# Fitting a minibinder to a thioesterase domain-containing protein

The target is a thioesterase domain-containing protein from Myxococcota. The surface covered by its 90-residue minibinder combines an N-terminal strand, helices bearing methionine, leucine and alanine, and loops carrying arginine. All binding effects described here, like the structures behind them, are computed rather than measured.

Target sequence: MVRRMSQDHAALLNGMQKGWDAAMGIRYLRATLDELEAEIVVSDIHHQQYGLVHGGVYAGWIETLCSAGAAMNAMAKGQSGAVGLENATSFLKAVREGTLRAIARPLTRGRRTQVWEAEIRDGAGALVAQGKVRLMNLERGEKAGGAEVSP

Starting binder: MDDRDLPVSVDVEHAGQSVTVELDPTYDADDPNPAELKFGQKKLPKGGYVVSVRLFFVKGTFFLMVSAYNENDDDAGADLFLMYPFRVAR

Predicted complex (target, then binder):
Amino acid sequence: MVRRMSQDHAALLNGMQKGWDAAMGIRYLRATLDELEAEIVVSDIHHQQYGLVHGGVYAGWIETLCSAGAAMNAMAKGQSGAVGLENATSFLKAVREGTLRAIARPLTRGRRTQVWEAEIRDGAGALVAQGKVRLMNLERGEKAGGAEVSP
Amino acid sequence: MDDRDLPVSVDVEHAGQSVTVELDPTYDADDPNPAELKFGQKKLPKGGYVVSVRLFFVKGTFFLMVSAYNENDDDAGADLFLMYPFRVAR
């Protein structure tokens, strides 16, 4: 029997948040090694030209959640973090306003790579977007390098 | 962020074993606001367990992150992943 101990790190992730994630108003509600949950309150900064939430917000948010989950798992194993290699996100329902909730869970947590999936739902529980992100773990002292990680 | 009575080592107990993990500075001198300040890692004598400790400074609060995993069961994820806030004594 393997005993796993993981506390909720949402407060830490919210406190460390910078850049695009902070600008988008992503607020973590729960973050463990096995599952992350966050929300965004939609405002004009999320809108695209026609007044719908921009698909890039969904893809970027899914990238953020999957990367955070992967980074925590990598760090728990003594690695330095994780960087995204691929993001495949589907946009399933148009949204103009309200609070969106996202949940991310791991599919694989290997030594070199991880695959995470996430879904975003509206206040009524309807699926708005879903995606999978493949990430590369970084060892301590390594830069994001190799053919798959490029600007 | 130095010389403020920050830990230089941490005693960790996991899987019925105890080790002292020495912490070394990890921040880049050019980083004006490093989050991770120290890191240490040590393998337990038995069972393939590896223990890591990190010291973070985030928004005015110090945290110790203590984690453990089994190198012989790498795909199972970590056995332990905990964060402890603390205050530096004055």

Each round applies mutations to the reference, the best binder so far, beginning with the starting design.

## Round 1

Q: Binder Pro85 lies in a strand and has no steady target contact. What does p.Pro85Glu do?

A: Predicted affinity increases, and the variant becomes the reference. Glu85 rests against target Arg4, and their backbones hydrogen-bond. Proline lacks a backbone NH, so replacing it probably helps the strands pair.

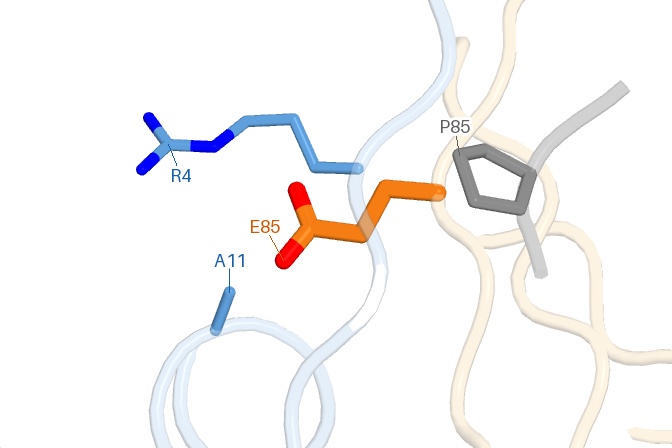
Close-up of p.Pro85Glu with target Arg4 and Ala11, showing the old side chain in gray, the new in orange and target residues in blue. Throughout, dashed lines are the polar contacts of just the one model drawn; the text follows the consensus of the predictions, so the two can differ.

## Round 2

Q: In the binder's strands, Phe63 touches target Ala11 and Leu12, Met65 touches target Met75, and Leu80 has no steady partner. How does p.Phe63Leu + p.Met65Arg + p.Leu80Arg fare?

A: It is strongly disfavored by the calculation, which finds no reliable placement for the binder. A charge beside nonpolar target Met75 may be costly, though no mutation is tested alone.

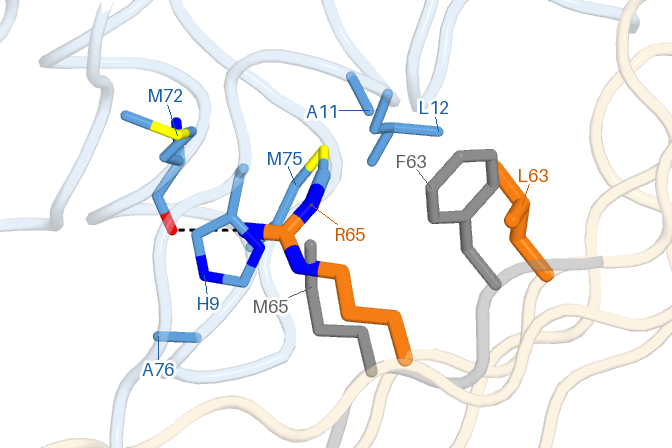
p.Met65Arg + p.Phe63Leu with target Ala11, Leu12 and Met75.

## Round 3

Q: Binder strand residue Phe39 lies against target Arg140. What follows from p.Phe39Lys?

A: Predicted affinity decreases sharply, and the binding arrangement becomes uncertain. An aromatic ring can stack against arginine's positive group, whereas lysine probably repels it.

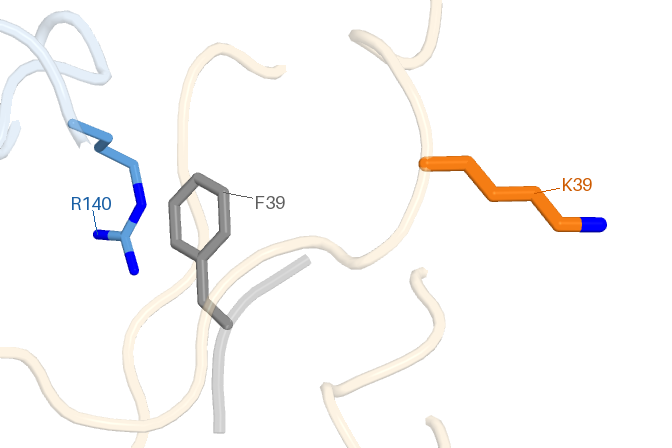
p.Phe39Lys, overlaid on the reference pose, with target Arg140.

## Round 4

Q: Binder loop residue Lys59 touches target Gly15, while binder Met65 meets target Met75. What about p.Lys59Gln + p.Met65Val?

A: The pair greatly underperforms in silico and yields no convincing complex. Short, branched valine may lack methionine's reach, but the loop mutation could also matter.

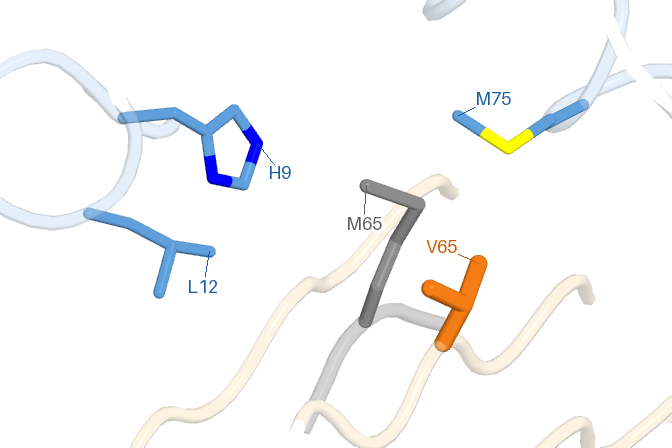
p.Met65Val with target His9, Leu12 and Met75.

## Round 5

Q: Binder Phe39 contacts target Arg140, Val58 covers target Gly15 and Met16, and Phe63 covers target Ala11 and Leu12. What happens with p.Phe39Asp + p.Val58Ser + p.Phe63Tyr?

A: The combination is predicted to be severely damaging, and the binder cannot be placed with confidence. All three strand positions become more polar, which plausibly weakens their packing even though aspartate could attract arginine.

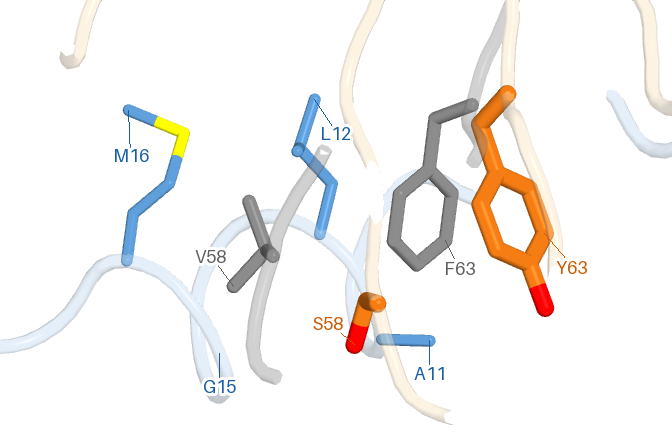
p.Val58Ser + p.Phe63Tyr, overlaid on the reference pose, with target Ala11, Leu12, Gly15 and Met16.

## Round 6

Q: Binder loop residue Glu36 forms a salt bridge with target Arg140 and touches target Pro151. How does p.Glu36Gln compare?

A: Predicted affinity is essentially unchanged, so the reference stays. Gln36 has no steady contact, while binder Glu85 gains a salt bridge with target Arg4. Either the original bridge contributes little or the new one compensates.

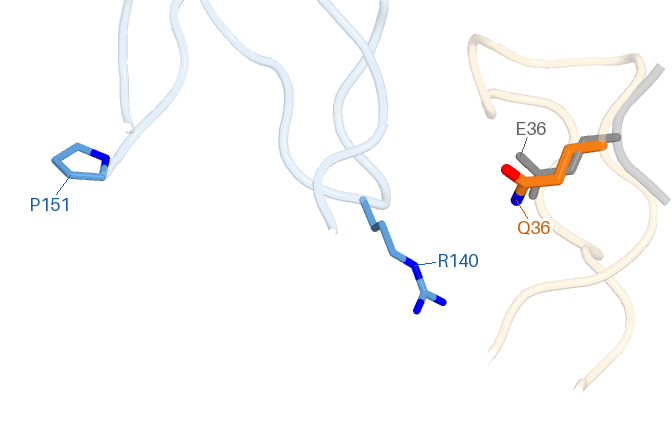
p.Glu36Gln with target Arg140 and Pro151.

## Round 7

Q: Binder Glu36 pairs with target Arg140, and binder loop residue Ala78 touches target Ala76. What does p.Glu36Met + p.Ala78Pro do?

A: It is predicted to be tolerated, without displacing the reference. Met36 only grazes target Arg140, and Pro78 reaches target Leu33 as well as Ala76. The salt bridge again looks dispensable.

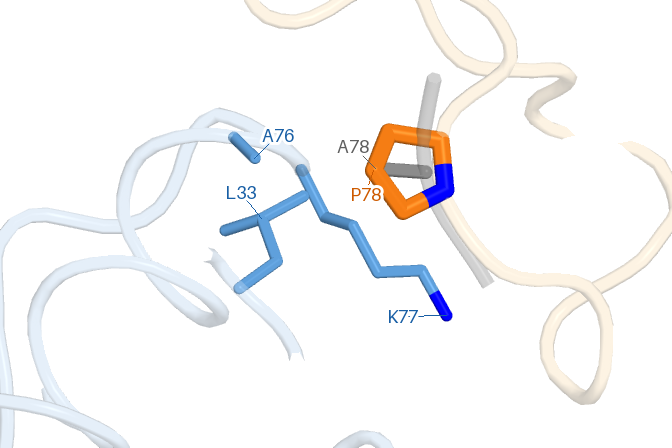
p.Ala78Pro with target Leu33, Ala76 and Lys77.

## Round 8

Q: Binder strand residue Phe56 contacts target Leu12, Met16 and Pro151, Ala78 contacts target Ala76, and Phe86 contacts target Met1 and Arg3. How does p.Phe56Met + p.Ala78Asp + p.Phe86Tyr fare?

A: Predicted affinity decreases steeply. The binder shifts, Met56 and Tyr86 hold no steady contacts, and Asp78 merely brushes target Met5. Lost aromatic packing is a likely contributor, though the effects cannot be separated.

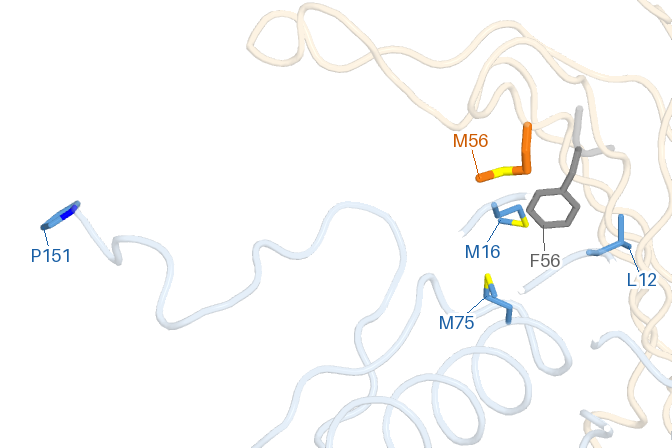
p.Phe56Met with target Leu12, Met16, Met75 and Pro151.

## Round 9

Q: Binder Ser67 hydrogen-bonds to the backbone of target Ala76. Nearby, target Lys77 touches binder Tyr69 and bonds to the backbone of binder Asp74. What follows from p.Ser67Ala + p.Tyr69Lys + p.Asp74Thr?

A: The calculation heavily disfavors it, leaving no trustworthy pose. Adding lysine and removing aspartate probably suits this positively charged region poorly, and alanine cannot make serine's side-chain bond.

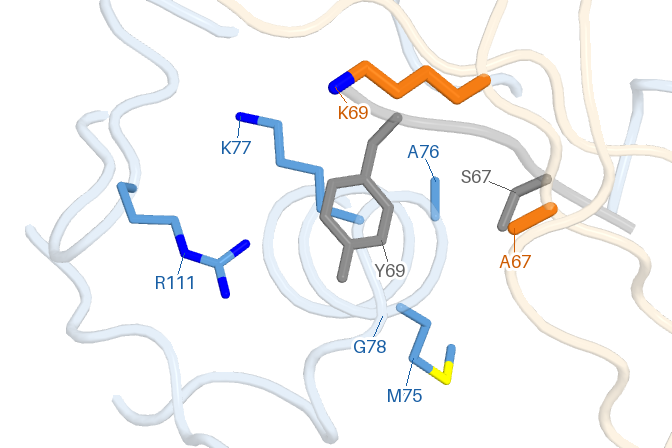
p.Ser67Ala + p.Tyr69Lys with target Ala76, Lys77 and Arg111.

## Round 10

Q: In the binder's loops, Gly77 has no steady contact and Arg87 skims target Met1 and Val2. What about p.Gly77Pro + p.Arg87Thr?

A: This variant outperforms the reference in silico and replaces it. Pro77 settles against target Arg109, Thr87 grazes target Met1, and binder Glu85 gains a salt bridge with target Arg4. Proline may stiffen the loop, and shedding a positive charge may suit the target's basic N-terminus.

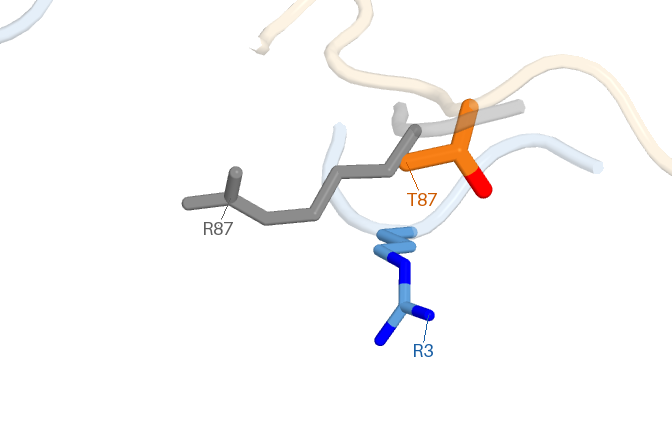
p.Arg87Thr with target Arg3.

## Round 11

Q: Binder strand residue Arg54 bonds to the backbones of target Met75 and Gln79, close to target Arg140. The backbone of binder Ala76 bonds to target Lys77, and binder Phe81 touches target His9, Leu33, Met72 and Ala76. What does p.Arg54Tyr + p.Ala76Ser + p.Phe81Asn do?

A: It is favored by the calculation, and all three mutations are carried forward. Tyr54 and Ser76 preserve those hydrogen bonds, while Asn81 bonds to target His9 and still touches target Leu33. Binder Tyr69 also gains a bond to target Arg111. Relief of charge repulsion and the new polar contacts may each contribute.

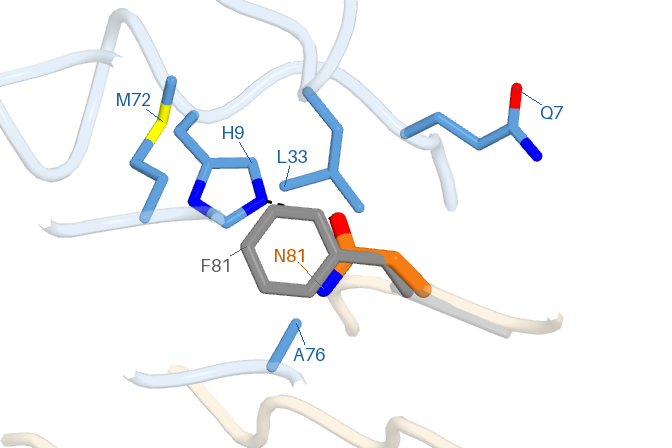
p.Phe81Asn with target His9, Leu33, Met72 and Ala76.

## Round 12

Q: Binder loop residue Asp74 touches target Arg111 and bonds through its backbone to target Lys77. How does p.Asp74Glu compare?

A: The two perform about equally in silico, and the reference keeps aspartate. Glu74 makes the same contacts, suggesting that either length of acidic side chain fits.

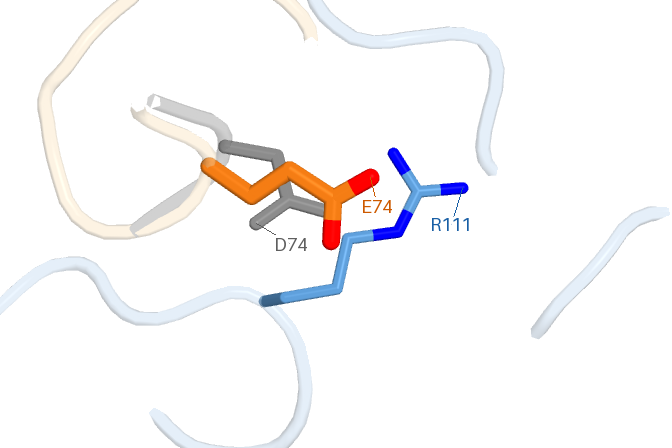
p.Asp74Glu with target Arg111.

## Round 13

Q: Binder Tyr54 bonds to target Met75 and Gln79, Lys59 touches target Gly15, and Tyr69 engages target Lys77 and Arg111. What happens with p.Tyr54Trp + p.Lys59Thr + p.Tyr69Lys?

A: A large decrease in predicted affinity follows. Each new residue still packs against the target, but Trp54 and Lys69 lack the tyrosines' hydrogen bonds. That loss, with added positive charge near target Arg111, may explain the result.

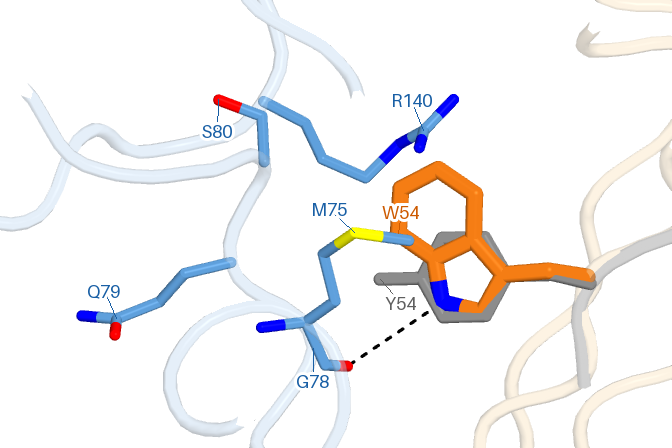
p.Tyr54Trp with target Met75, Gln79 and Arg140.

## Round 14

Q: Binder Glu36 and Phe39 engage target Arg140, while binder loop residue Asp75 touches target Gly110 and bonds to the backbone of target Arg111. How does p.Glu36Gln + p.Phe39Leu + p.Asp75Ser fare?

A: It is predicted to be highly damaging. The binder moves, and although Gln36 bonds to target Ser80 and Arg140, Leu39 and Ser75 disengage and binder Tyr54 loses its hydrogen bonds. Since Gln36 alone is tolerated in round 6, the other mutations are likelier causes.

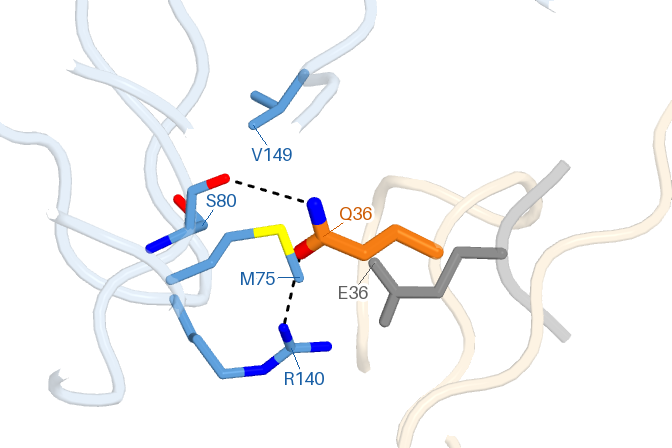
p.Glu36Gln with target Met75, Ser80 and Arg140.

## Round 15

Q: Binder Lys59 rests on target Gly15, and binder Pro77 on target Arg109. What follows from p.Lys59Ser + p.Pro77Trp?

A: The variant underperforms in silico by a wide margin. Ser59 scarcely reaches target Gly15. Trp77 still meets target Arg109, but binder Tyr69, Asp74 and Asp75 lose contacts with target Arg111, perhaps because exchanging proline for a bulky residue reshapes the loop.

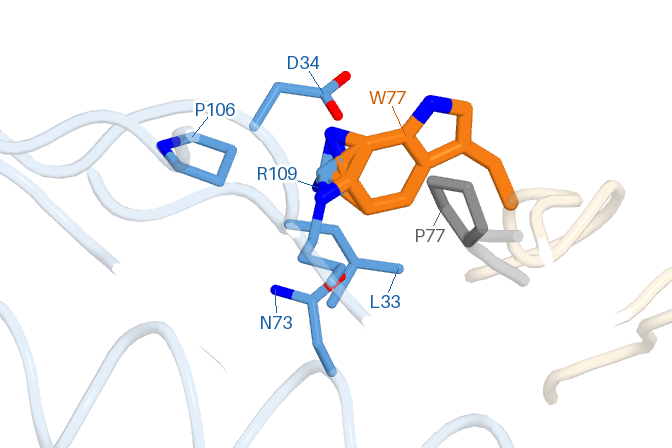
p.Pro77Trp with target Leu33, Asn73 and Arg109.

## Round 16

Q: Binder Ser67 touches target Ala76, Asp74 engages target Lys77 and Arg111, and Pro77 meets target Arg109. What about p.Ser67Leu + p.Asp74Thr + p.Pro77Trp?

A: Predicted affinity decreases greatly. Leu67 contacts target Met75 and Ala76, and Trp77 stays on target Arg109, but Thr74 disengages and hydrogen bonds to target Arg111 disappear. A disturbed loop is again plausible.

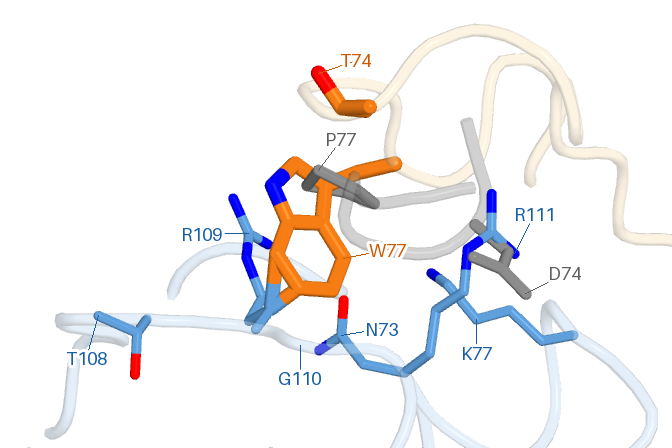
p.Pro77Trp + p.Asp74Thr with target Lys77, Arg109 and Arg111.

## Round 17

Q: Binder Glu36 pairs with target Arg140, and binder strand residue Ser52 brushes target Met75, Lys77 and Gly78. What does p.Glu36Met + p.Ser52Val do?

A: The calculation has no clear preference, so the reference stands. Met36 loses the salt bridge, and Val52 rests against target Gly78. Binder Tyr69 and Asp75 lose their bonds to target Arg111 here too, so that loss alone probably cannot explain rounds 15 and 16.

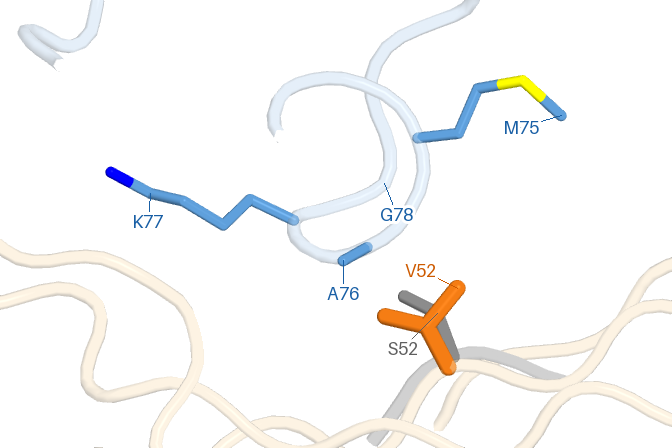
p.Ser52Val with target Met75, Lys77 and Gly78.

## Round 18

Q: Binder Phe63 covers target Ala11 and Leu12, Pro77 meets target Arg109, and Asn81 engages target His9 and Leu33. How does p.Phe63Tyr + p.Pro77Ser + p.Asn81His compare?

A: It is disfavored by the calculation. His81 preserves asparagine's contacts, but Tyr63 loses target Ala11, and Ser77 only skims target Arg109 and nearby residues. Looser packing at these two positions is a possible cause.

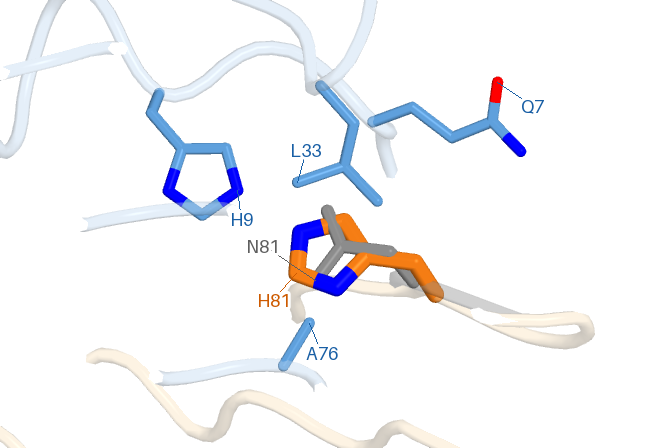
p.Asn81His with target His9 and Leu33.

## What the predictions favor

The best design comes from round 11 and carries p.Arg54Tyr + p.Ala76Ser + p.Gly77Pro + p.Phe81Asn + p.Pro85Glu + p.Arg87Thr. It far outperforms the start in silico, with a confidently modelled interface.

Final binder: MDDRDLPVSVDVEHAGQSVTVELDPTYDADDPNPAELKFGQKKLPKGGYVVSVYLFFVKGTFFLMVSAYNENDDDSPADLNLMYEFTVAR

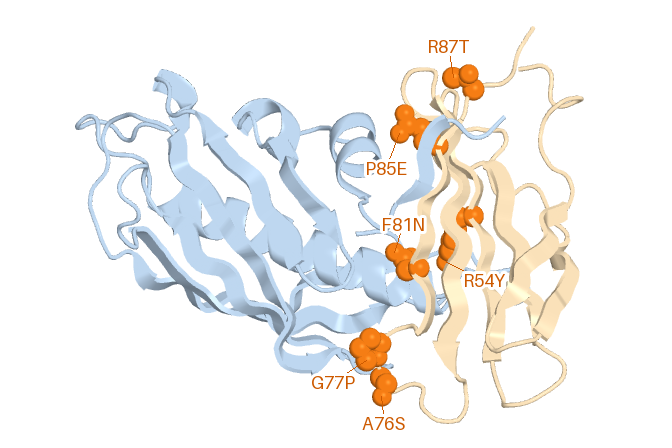
The whole final complex, with the target in pale blue, the binder in pale orange and side chains that differ from the start as orange spheres.

Against the target's helices, the predictions favor a nonpolar binder face of Phe56, Val58, Phe63 and Met65. Beside it they favor uncharged hydrogen-bonding groups, with Tyr54 reaching the backbones of target Met75 and Gln79, and Asn81 meeting target His9. Along the target's N-terminal strand, binder position 85 appears to need a backbone free to pair, as glutamate provides.

Around the target's arginines, the calculation prefers aromatic Phe39, Tyr69, acidic residues at 74 and 75, and compact Pro77 on the binder, while position 36 accepts neutral replacements. Most of these preferences rest on combined mutations, and those at 39 and 85 have the most direct support. The predictions argue against adding positive charge near the target's basic residues, shrinking the nonpolar face or making it polar, and placing tryptophan at binder position 77.